Editing an antibody Fv against an Ensifer DUF6916 protein

The target was a DUF6916 domain-containing protein from Ensifer, possibly a single domain of it.

Target sequence: MELLTLQNFAGCVGQAFDLSLGESTVPLTLAEASPGTTQILPGMRRAPFSLVFRSSSAIVLPQQIYRLRNASLGALEIFLVPVARDKQGIVYQAVFN

The site combined strands and loops. Leu21, Val26, Ile59 and Leu61 formed one hydrophobic patch, and Ile65, Ile78, Phe79 and Phe96 another. Gln63 and Gln64 offered hydrogen bonds, while Arg46, Glu77 and Arg85 carried charge.

Starting antibody Fv: VH: QVQLQQSGSEMARPGASVKLPCKASGDSLDDFTIHWVKQRHGHGPEWIGNIYPGFDLANYAEKFKNKVTLTVDRSSRTVYMHLSRLTSEDSAVYYCTRDDFFGPMAYWGQGTSLTVSS VL: DILMTQTPLSLPVSLGDQASISCRSSQNRIVANQPNLLEWYLQRPGQSPKLLIYKASNRASGVPDRFSGSGSGTDFTLKISRVEAEDLGIYYCFQFGYRPYTFGGGTKLEIK

Numbering is sequential along each chain. Binder residues are marked VH or VL, and unmarked residues belong to the target. All structures and binding effects described here were predicted by computation rather than measured.

At the start, VH CDR2 covered the Leu21 patch, VL CDR1 covered the Phe79 patch, and VH Asp31 formed a salt bridge with Arg85. Each variant was built on and compared with the reference, the best design up to that point.

Variant 1 changed VH proline 104 to arginine and VL leucine 37 to isoleucine, and scored far below the reference. VL Leu37 had rested against Ile65 and Phe79, whereas VH Pro104 had no stable target contact. No reliable pose emerged, so the effect of altered side-chain branching could not be separated from that of replacing a rigid loop residue.

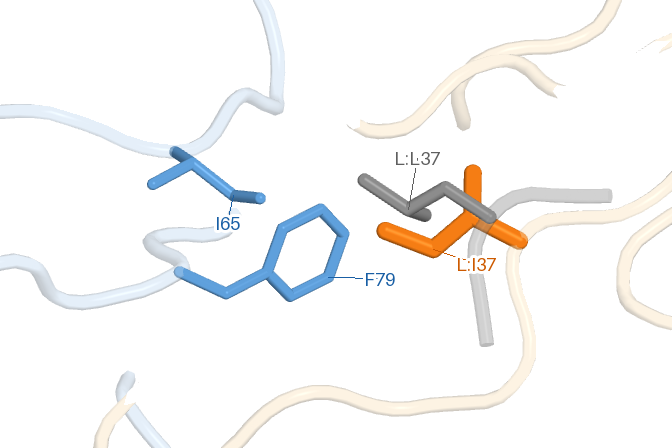
VL leucine 37 to isoleucine is shown with the old side chain gray, the new one orange, and target Ile65 and Phe79 blue. Each close-up shows one of several predicted models, with close polar atoms joined by dashes; the text counts only contacts that most of the models share.

Variant 2, VH glycine 103 to asparagine with VL proline 35 to valine, came out ahead in the prediction. VL Val35 kept proline's contacts with Ile65 and Phe79, and VH Asn103 made no lasting contact. Nearby, VH Phe101 gained a backbone-to-backbone hydrogen bond with Gln63, and VH Phe102 settled against Gln63 and Val81. Better seating of this loop may have outweighed losing the VH Tyr52 bond to Gln64 and the VL Tyr98 contact with Ile65. Both edits were carried forward.

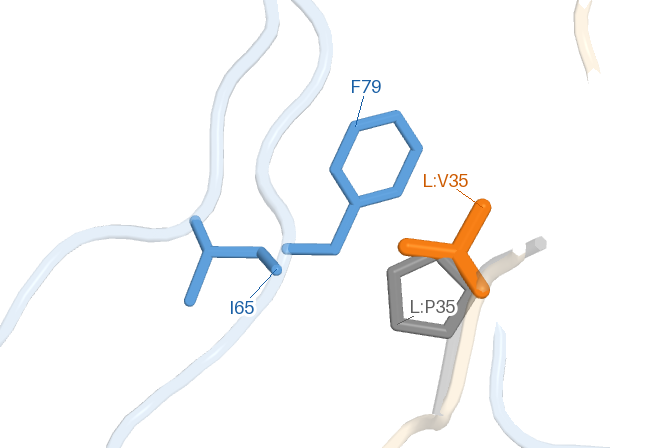
VL proline 35 to valine is shown beside target Ile65 and Phe79.

Variant 3 combined VH phenylalanine 102 to aspartate with VL asparagine 33 to histidine and fell far behind, with no dependable pose. VH Phe102 had lain against Gln63 and Val81, while VL Asn33 had hydrogen-bonded to the backbone of Phe79 and Val95. A charge beside valine or a ring in the amide's place could each have been disruptive.

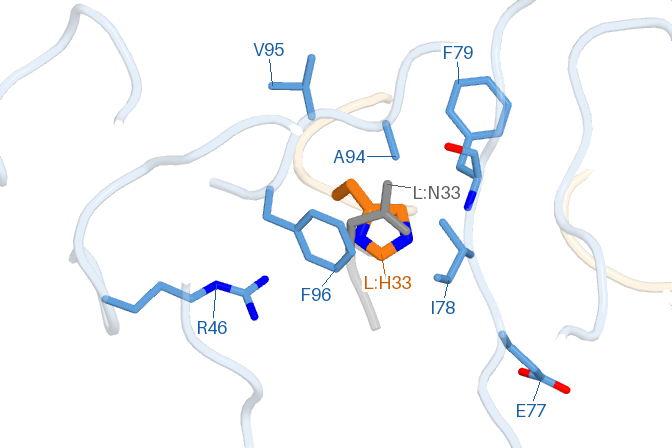
VL asparagine 33 to histidine is shown with target Phe79, Val95 and Phe96.

Variant 4, VL leucine 37 to phenylalanine, scored far below the reference. The ring still met Phe79 but lost Ile65, as did VL Arg29 and VL Val35, although VL Tyr98 gained it. The larger side chain probably disturbed the fit of the surrounding loop.

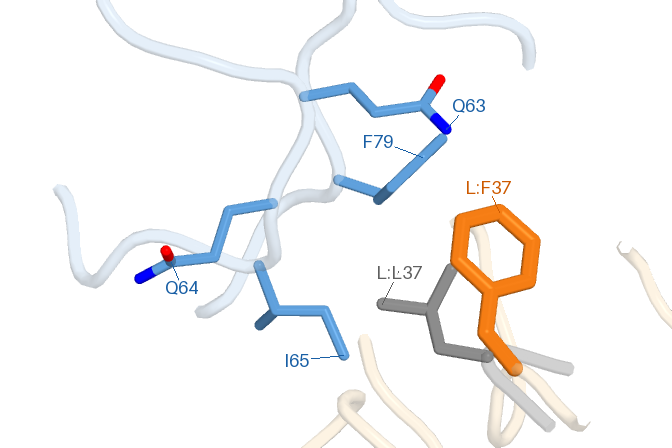
VL leucine 37 to phenylalanine appears among target Gln63, Gln64, Ile65 and Phe79.

Variant 5 changed VL tyrosine 101 to isoleucine and came out behind. Tyrosine had hydrogen-bonded to Gln64, whereas isoleucine, shorter and without a hydroxyl, made no stable contact. That missing bond was a likely cause.

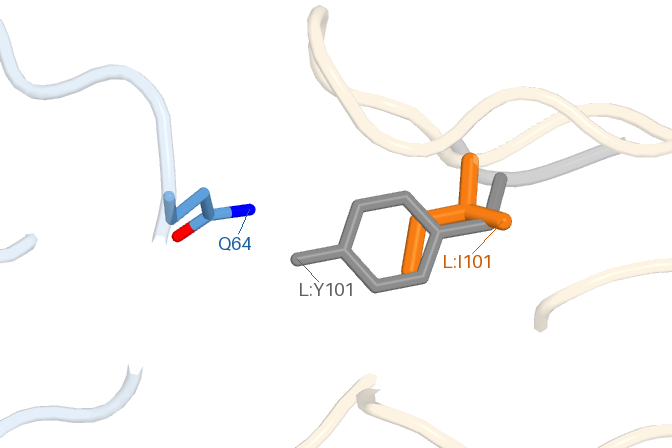
VL tyrosine 101 to isoleucine is shown beside target Gln64.

Variant 6, VL arginine 29 to glycine with VL alanine 32 to tyrosine, scored far below the reference. Glycine gave up arginine's salt bridge with Glu77. Tyrosine made new contacts along Glu77 to Phe79, but alanine's bond to Arg46 and packing against target Phe96 disappeared, and VL Asn33 lost Phe79. The new contacts apparently could not replace the original network.

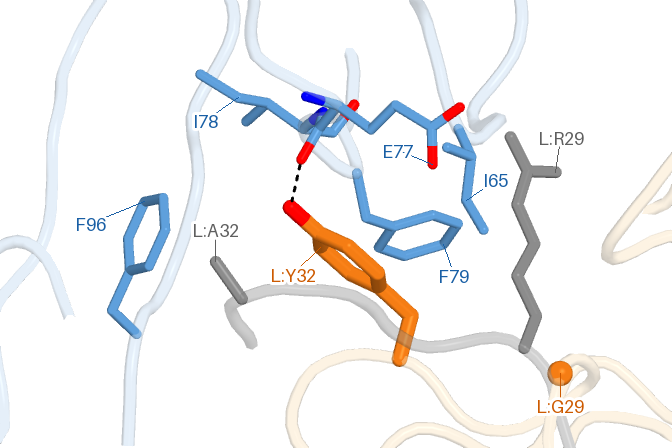
VL alanine 32 to tyrosine and VL arginine 29 to glycine appear near target Glu77 and Phe79, with the old binder overlaid on the new pose.

Variant 7 paired VL arginine 29 to tyrosine with VL valine 35 to glycine and came out far behind. The complex could not be modelled with confidence. The edits removed both the charge that had paired with Glu77 and a side chain that had covered Ile65 and Phe79, and either loss may have mattered.

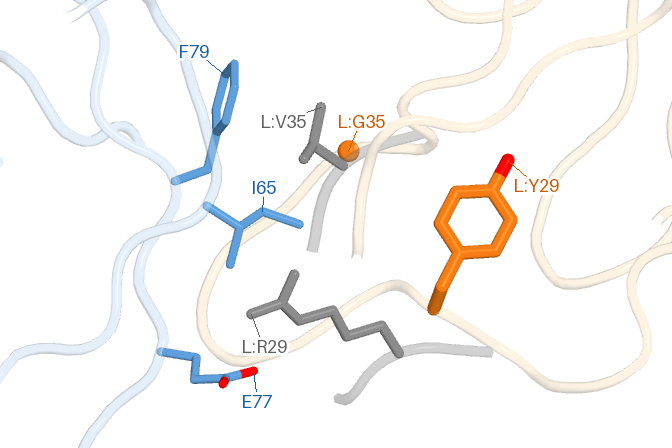
VL arginine 29 to tyrosine and VL valine 35 to glycine are laid onto the earlier pose beside target Ile65, Glu77 and Phe79.

Variant 8, VH tyrosine 52 to glutamine, scored above the reference and replaced it. Tyrosine had packed against Leu61 and Pro62, while glutamine only grazed these and Leu21. The contacts did not explain the gain, though the ring was evidently dispensable.

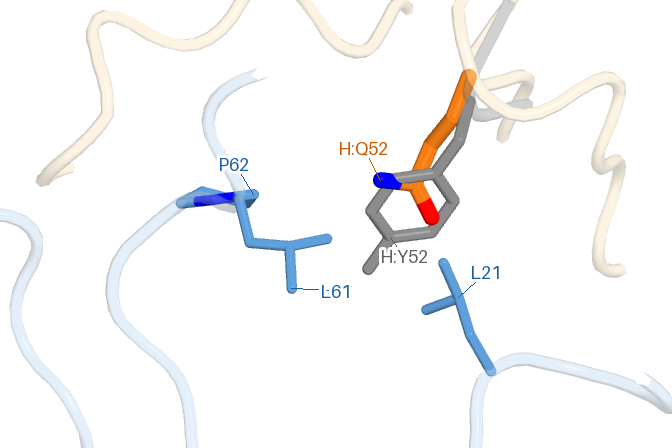
VH tyrosine 52 to glutamine is shown with target Leu21, Leu61 and Pro62.

Variant 9 changed VH aspartate 99 to leucine and VL phenylalanine 96 to tryptophan, and fell far behind. VH Leu99 lost aspartate's faint contact with Pro62, and VL Trp96 met Phe79 instead of making a backbone hydrogen bond to Gln64. The pose shifted, breaking the Arg85 salt bridge and drawing VH Phe55 off Leu21 and Ile59, which plausibly explained the drop.

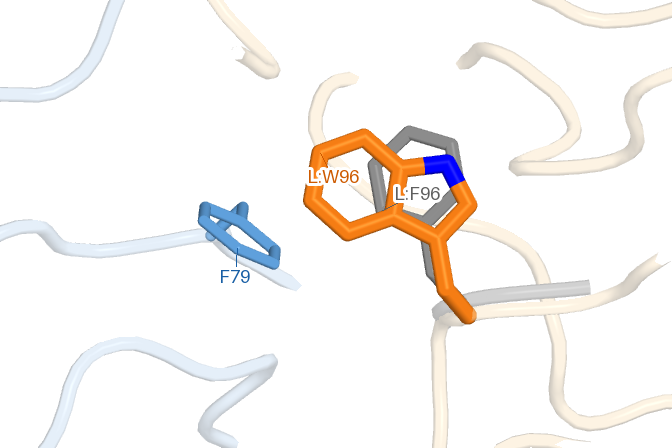
VL phenylalanine 96 to tryptophan appears beside target Phe79, with the old binder overlaid on the new pose.

Variant 10, VH glycine 54 to serine, scored below the reference. Serine made fuller contact with Ile59, but VH Asp31 lost its salt bridge with Arg85. Glycine may have allowed a backbone shape that suited the neighbouring loop.

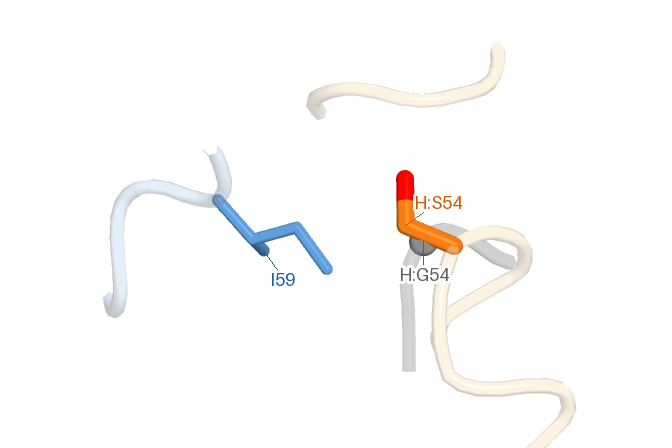
VH glycine 54 to serine is shown beside target Ile59.

Variant 11 joined VH leucine 57 to phenylalanine with VL tyrosine 101 to leucine and came out behind. VH Phe57 met Leu21 as leucine had. VL Leu101 lost the Gln64 bond, echoing variant 5, and VL Lys55 let go of Gln63 and Phe79. These polar losses seemed the likelier cause, although the edits were not separated.

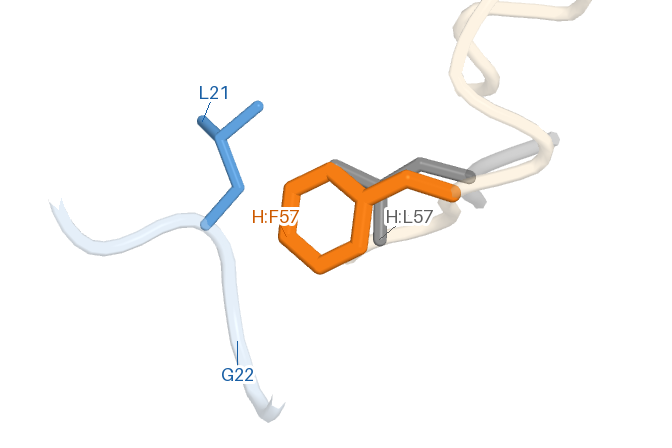
VH leucine 57 to phenylalanine is shown with target Leu21 and Gly22.

Variant 12, VL valine 35 to proline with VL phenylalanine 96 to isoleucine, scored far below the reference and gave no trustworthy pose. Proline had covered Ile65 and Phe79 in the starting design, so suspicion fell more on isoleucine, or on the combination. VL Phe96 had made a backbone hydrogen bond to Gln64, and its ring may have supported that geometry.

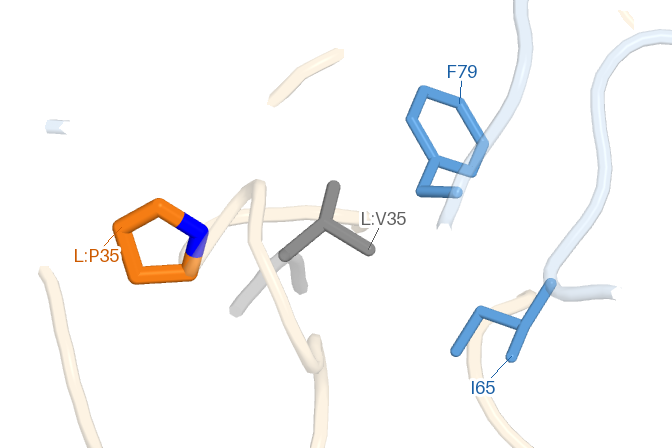
VL valine 35 to proline appears beside target Ile65 and Phe79.

Variant 13 changed VL alanine 32 to valine and VL valine 35 to proline, and came out behind. VL Val32 merely brushed Glu77, losing alanine's backbone bonds to it and to Arg46. VL Pro35 kept only Phe79, and the Glu77 and Arg85 salt bridges broke. Branching close to the backbone at VL position 32, or proline's stiffness nearby, may have bent the loop.

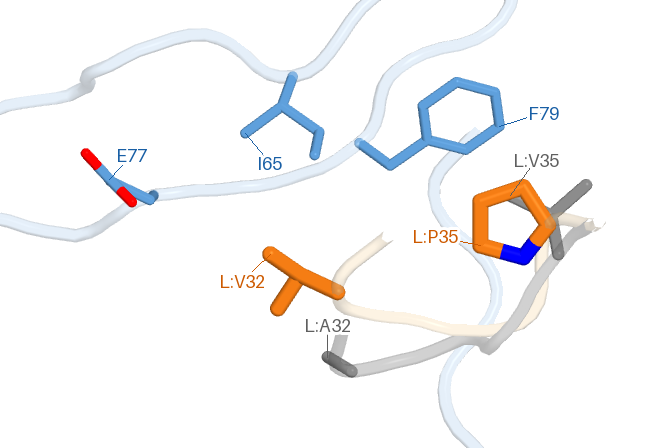
VL alanine 32 to valine and VL valine 35 to proline appear with target Ile65, Glu77 and Phe79, with the old binder overlaid on the new pose.

Variant 14, VH phenylalanine 55 to tryptophan with VH phenylalanine 101 to tryptophan, scored above the reference. VH Trp55 kept Leu21, Ile59 and Leu61 and reached Val26, a contact present at the start but since lost. VH Trp101 preserved the packing against Val60 and the backbone bond with Gln63. Broader rings probably covered these hydrophobic surfaces better, though neither edit was tested alone. Both were carried forward.

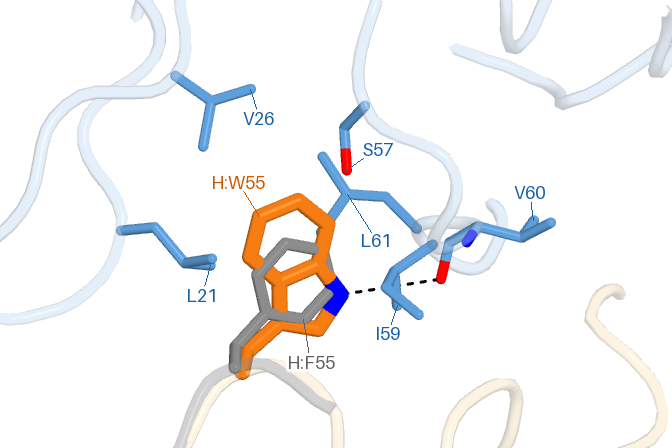
VH phenylalanine 55 to tryptophan is shown among target Leu21, Val26, Ile59 and Leu61.

Variant 15 combined VH tryptophan 101 to phenylalanine with VL asparagine 33 to serine and fell far behind. Serine touched target Phe96 but seemed too short to bond to the Phe79 and Val95 backbone. VH Phe101 lacked the Gln63 bond, and the VL bonds to Gln64 vanished. Phenylalanine had held that Gln63 bond in earlier references, making serine the stronger suspect for the wider disruption.

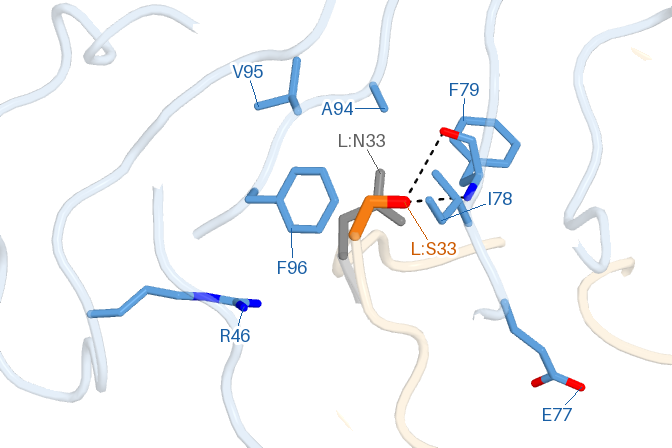
VL asparagine 33 to serine is shown with target Phe79, Val95 and Phe96.

Variant 16, VL alanine 32 to leucine, scored about level with the reference and was not kept. Leucine preserved the backbone bonds to Arg46 and Glu77 and added contacts with Leu4, Leu76 and Ile78. The extra packing brought no clear gain, suggesting that backbone placement mattered more here.

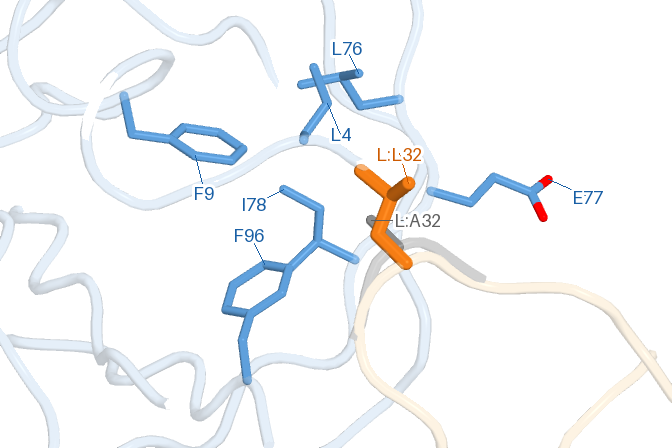
VL alanine 32 to leucine appears among target Leu4, Leu76, Ile78 and Phe96.

Variant 17 changed VH leucine 57 to phenylalanine and VL asparagine 33 to threonine, and scored below the reference. VH Phe57 added contact with Gly22. VL Thr33 still touched Phe79 but lacked asparagine's hydrogen bonds, and VL Arg29 and VL Ala32 lost their bonds to Glu77. This again suggested that the amide helped anchor the loop, though the VH edit may have contributed.

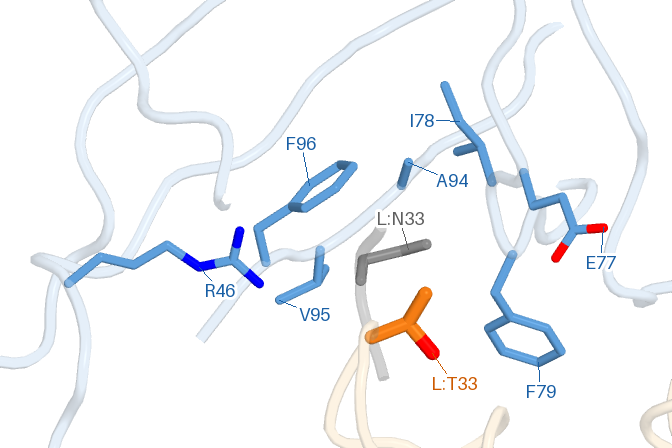
VL asparagine 33 to threonine is shown with target Glu77, Phe79 and Val95.

Variant 18, VL lysine 55 to leucine, came out behind in the prediction. Leucine retained the packing against Phe79 but could not hydrogen-bond to Gln63. Lysine apparently served through both its carbon chain and its polar tip.

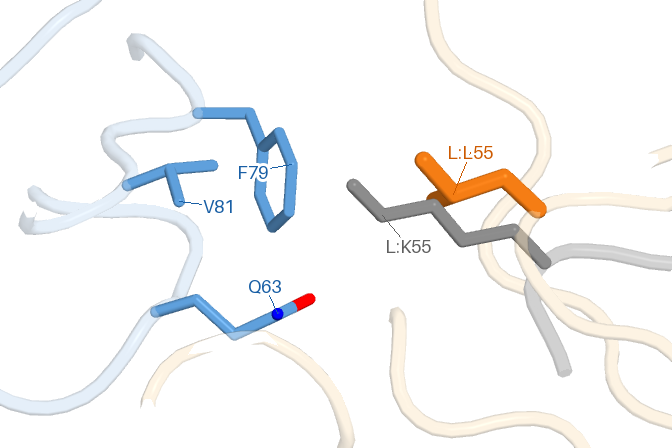
VL lysine 55 to leucine appears beside target Gln63, Phe79 and Val81.

The best design overall was variant 14, carrying VH Gln52, VH Trp55, VH Trp101, VH Asn103 and VL Val35. It scored far above the start, and its interface was predicted with confidence.

Final sequence: VH: QVQLQQSGSEMARPGASVKLPCKASGDSLDDFTIHWVKQRHGHGPEWIGNIQPGWDLANYAEKFKNKVTLTVDRSSRTVYMHLSRLTSEDSAVYYCTRDDWFNPMAYWGQGTSLTVSS VL: DILMTQTPLSLPVSLGDQASISCRSSQNRIVANQVNLLEWYLQRPGQSPKLLIYKASNRASGVPDRFSGSGSGTDFTLKISRVEAEDLGIYYCFQFGYRPYTFGGGTKLEIK

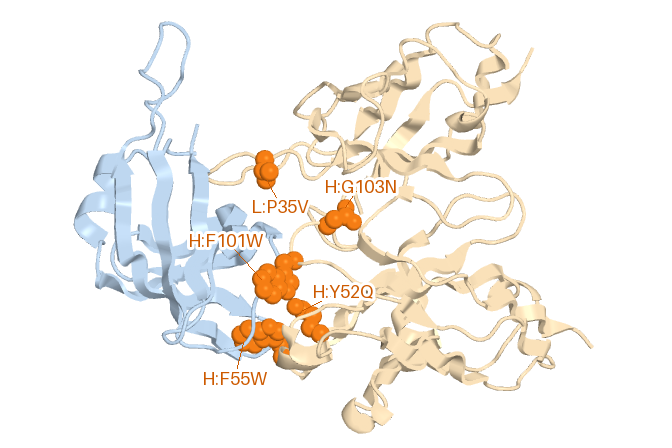
The whole final complex is shown with the target pale blue, the binder pale orange, and side chains that differ from the start as orange spheres.

On VH, the predictions favored large aromatic side chains over the hydrophobic surfaces: VH Trp55 on the Leu21 patch, VH Trp101 on Val60, and VH Phe102 on Val81 and Pro82, with backbone bonds from that loop to Gln63. They preferred glutamine to tyrosine at VH 52 and glycine to serine at VH 54, and every reference kept VH Asp31 paired with Arg85.

On VL, they favored a close fit and well-placed polar groups. VL Val35 and VL Leu37 covered Ile65 and Phe79, VL Asn33 bonded to the target backbone, and alanine or leucine at VL 32 preserved the backbone pairing with Glu77. VL Arg29 met Glu77, VL Lys55 met Gln63, and VL Phe96 and VL Tyr101 met Gln64. The changes to avoid, by these predictions, were trading those polar side chains for purely hydrophobic ones, replacing VL Asn33 or VL Phe96, and putting aromatic rings at VL 32 or VL 37, though several of these cautions rested on paired edits.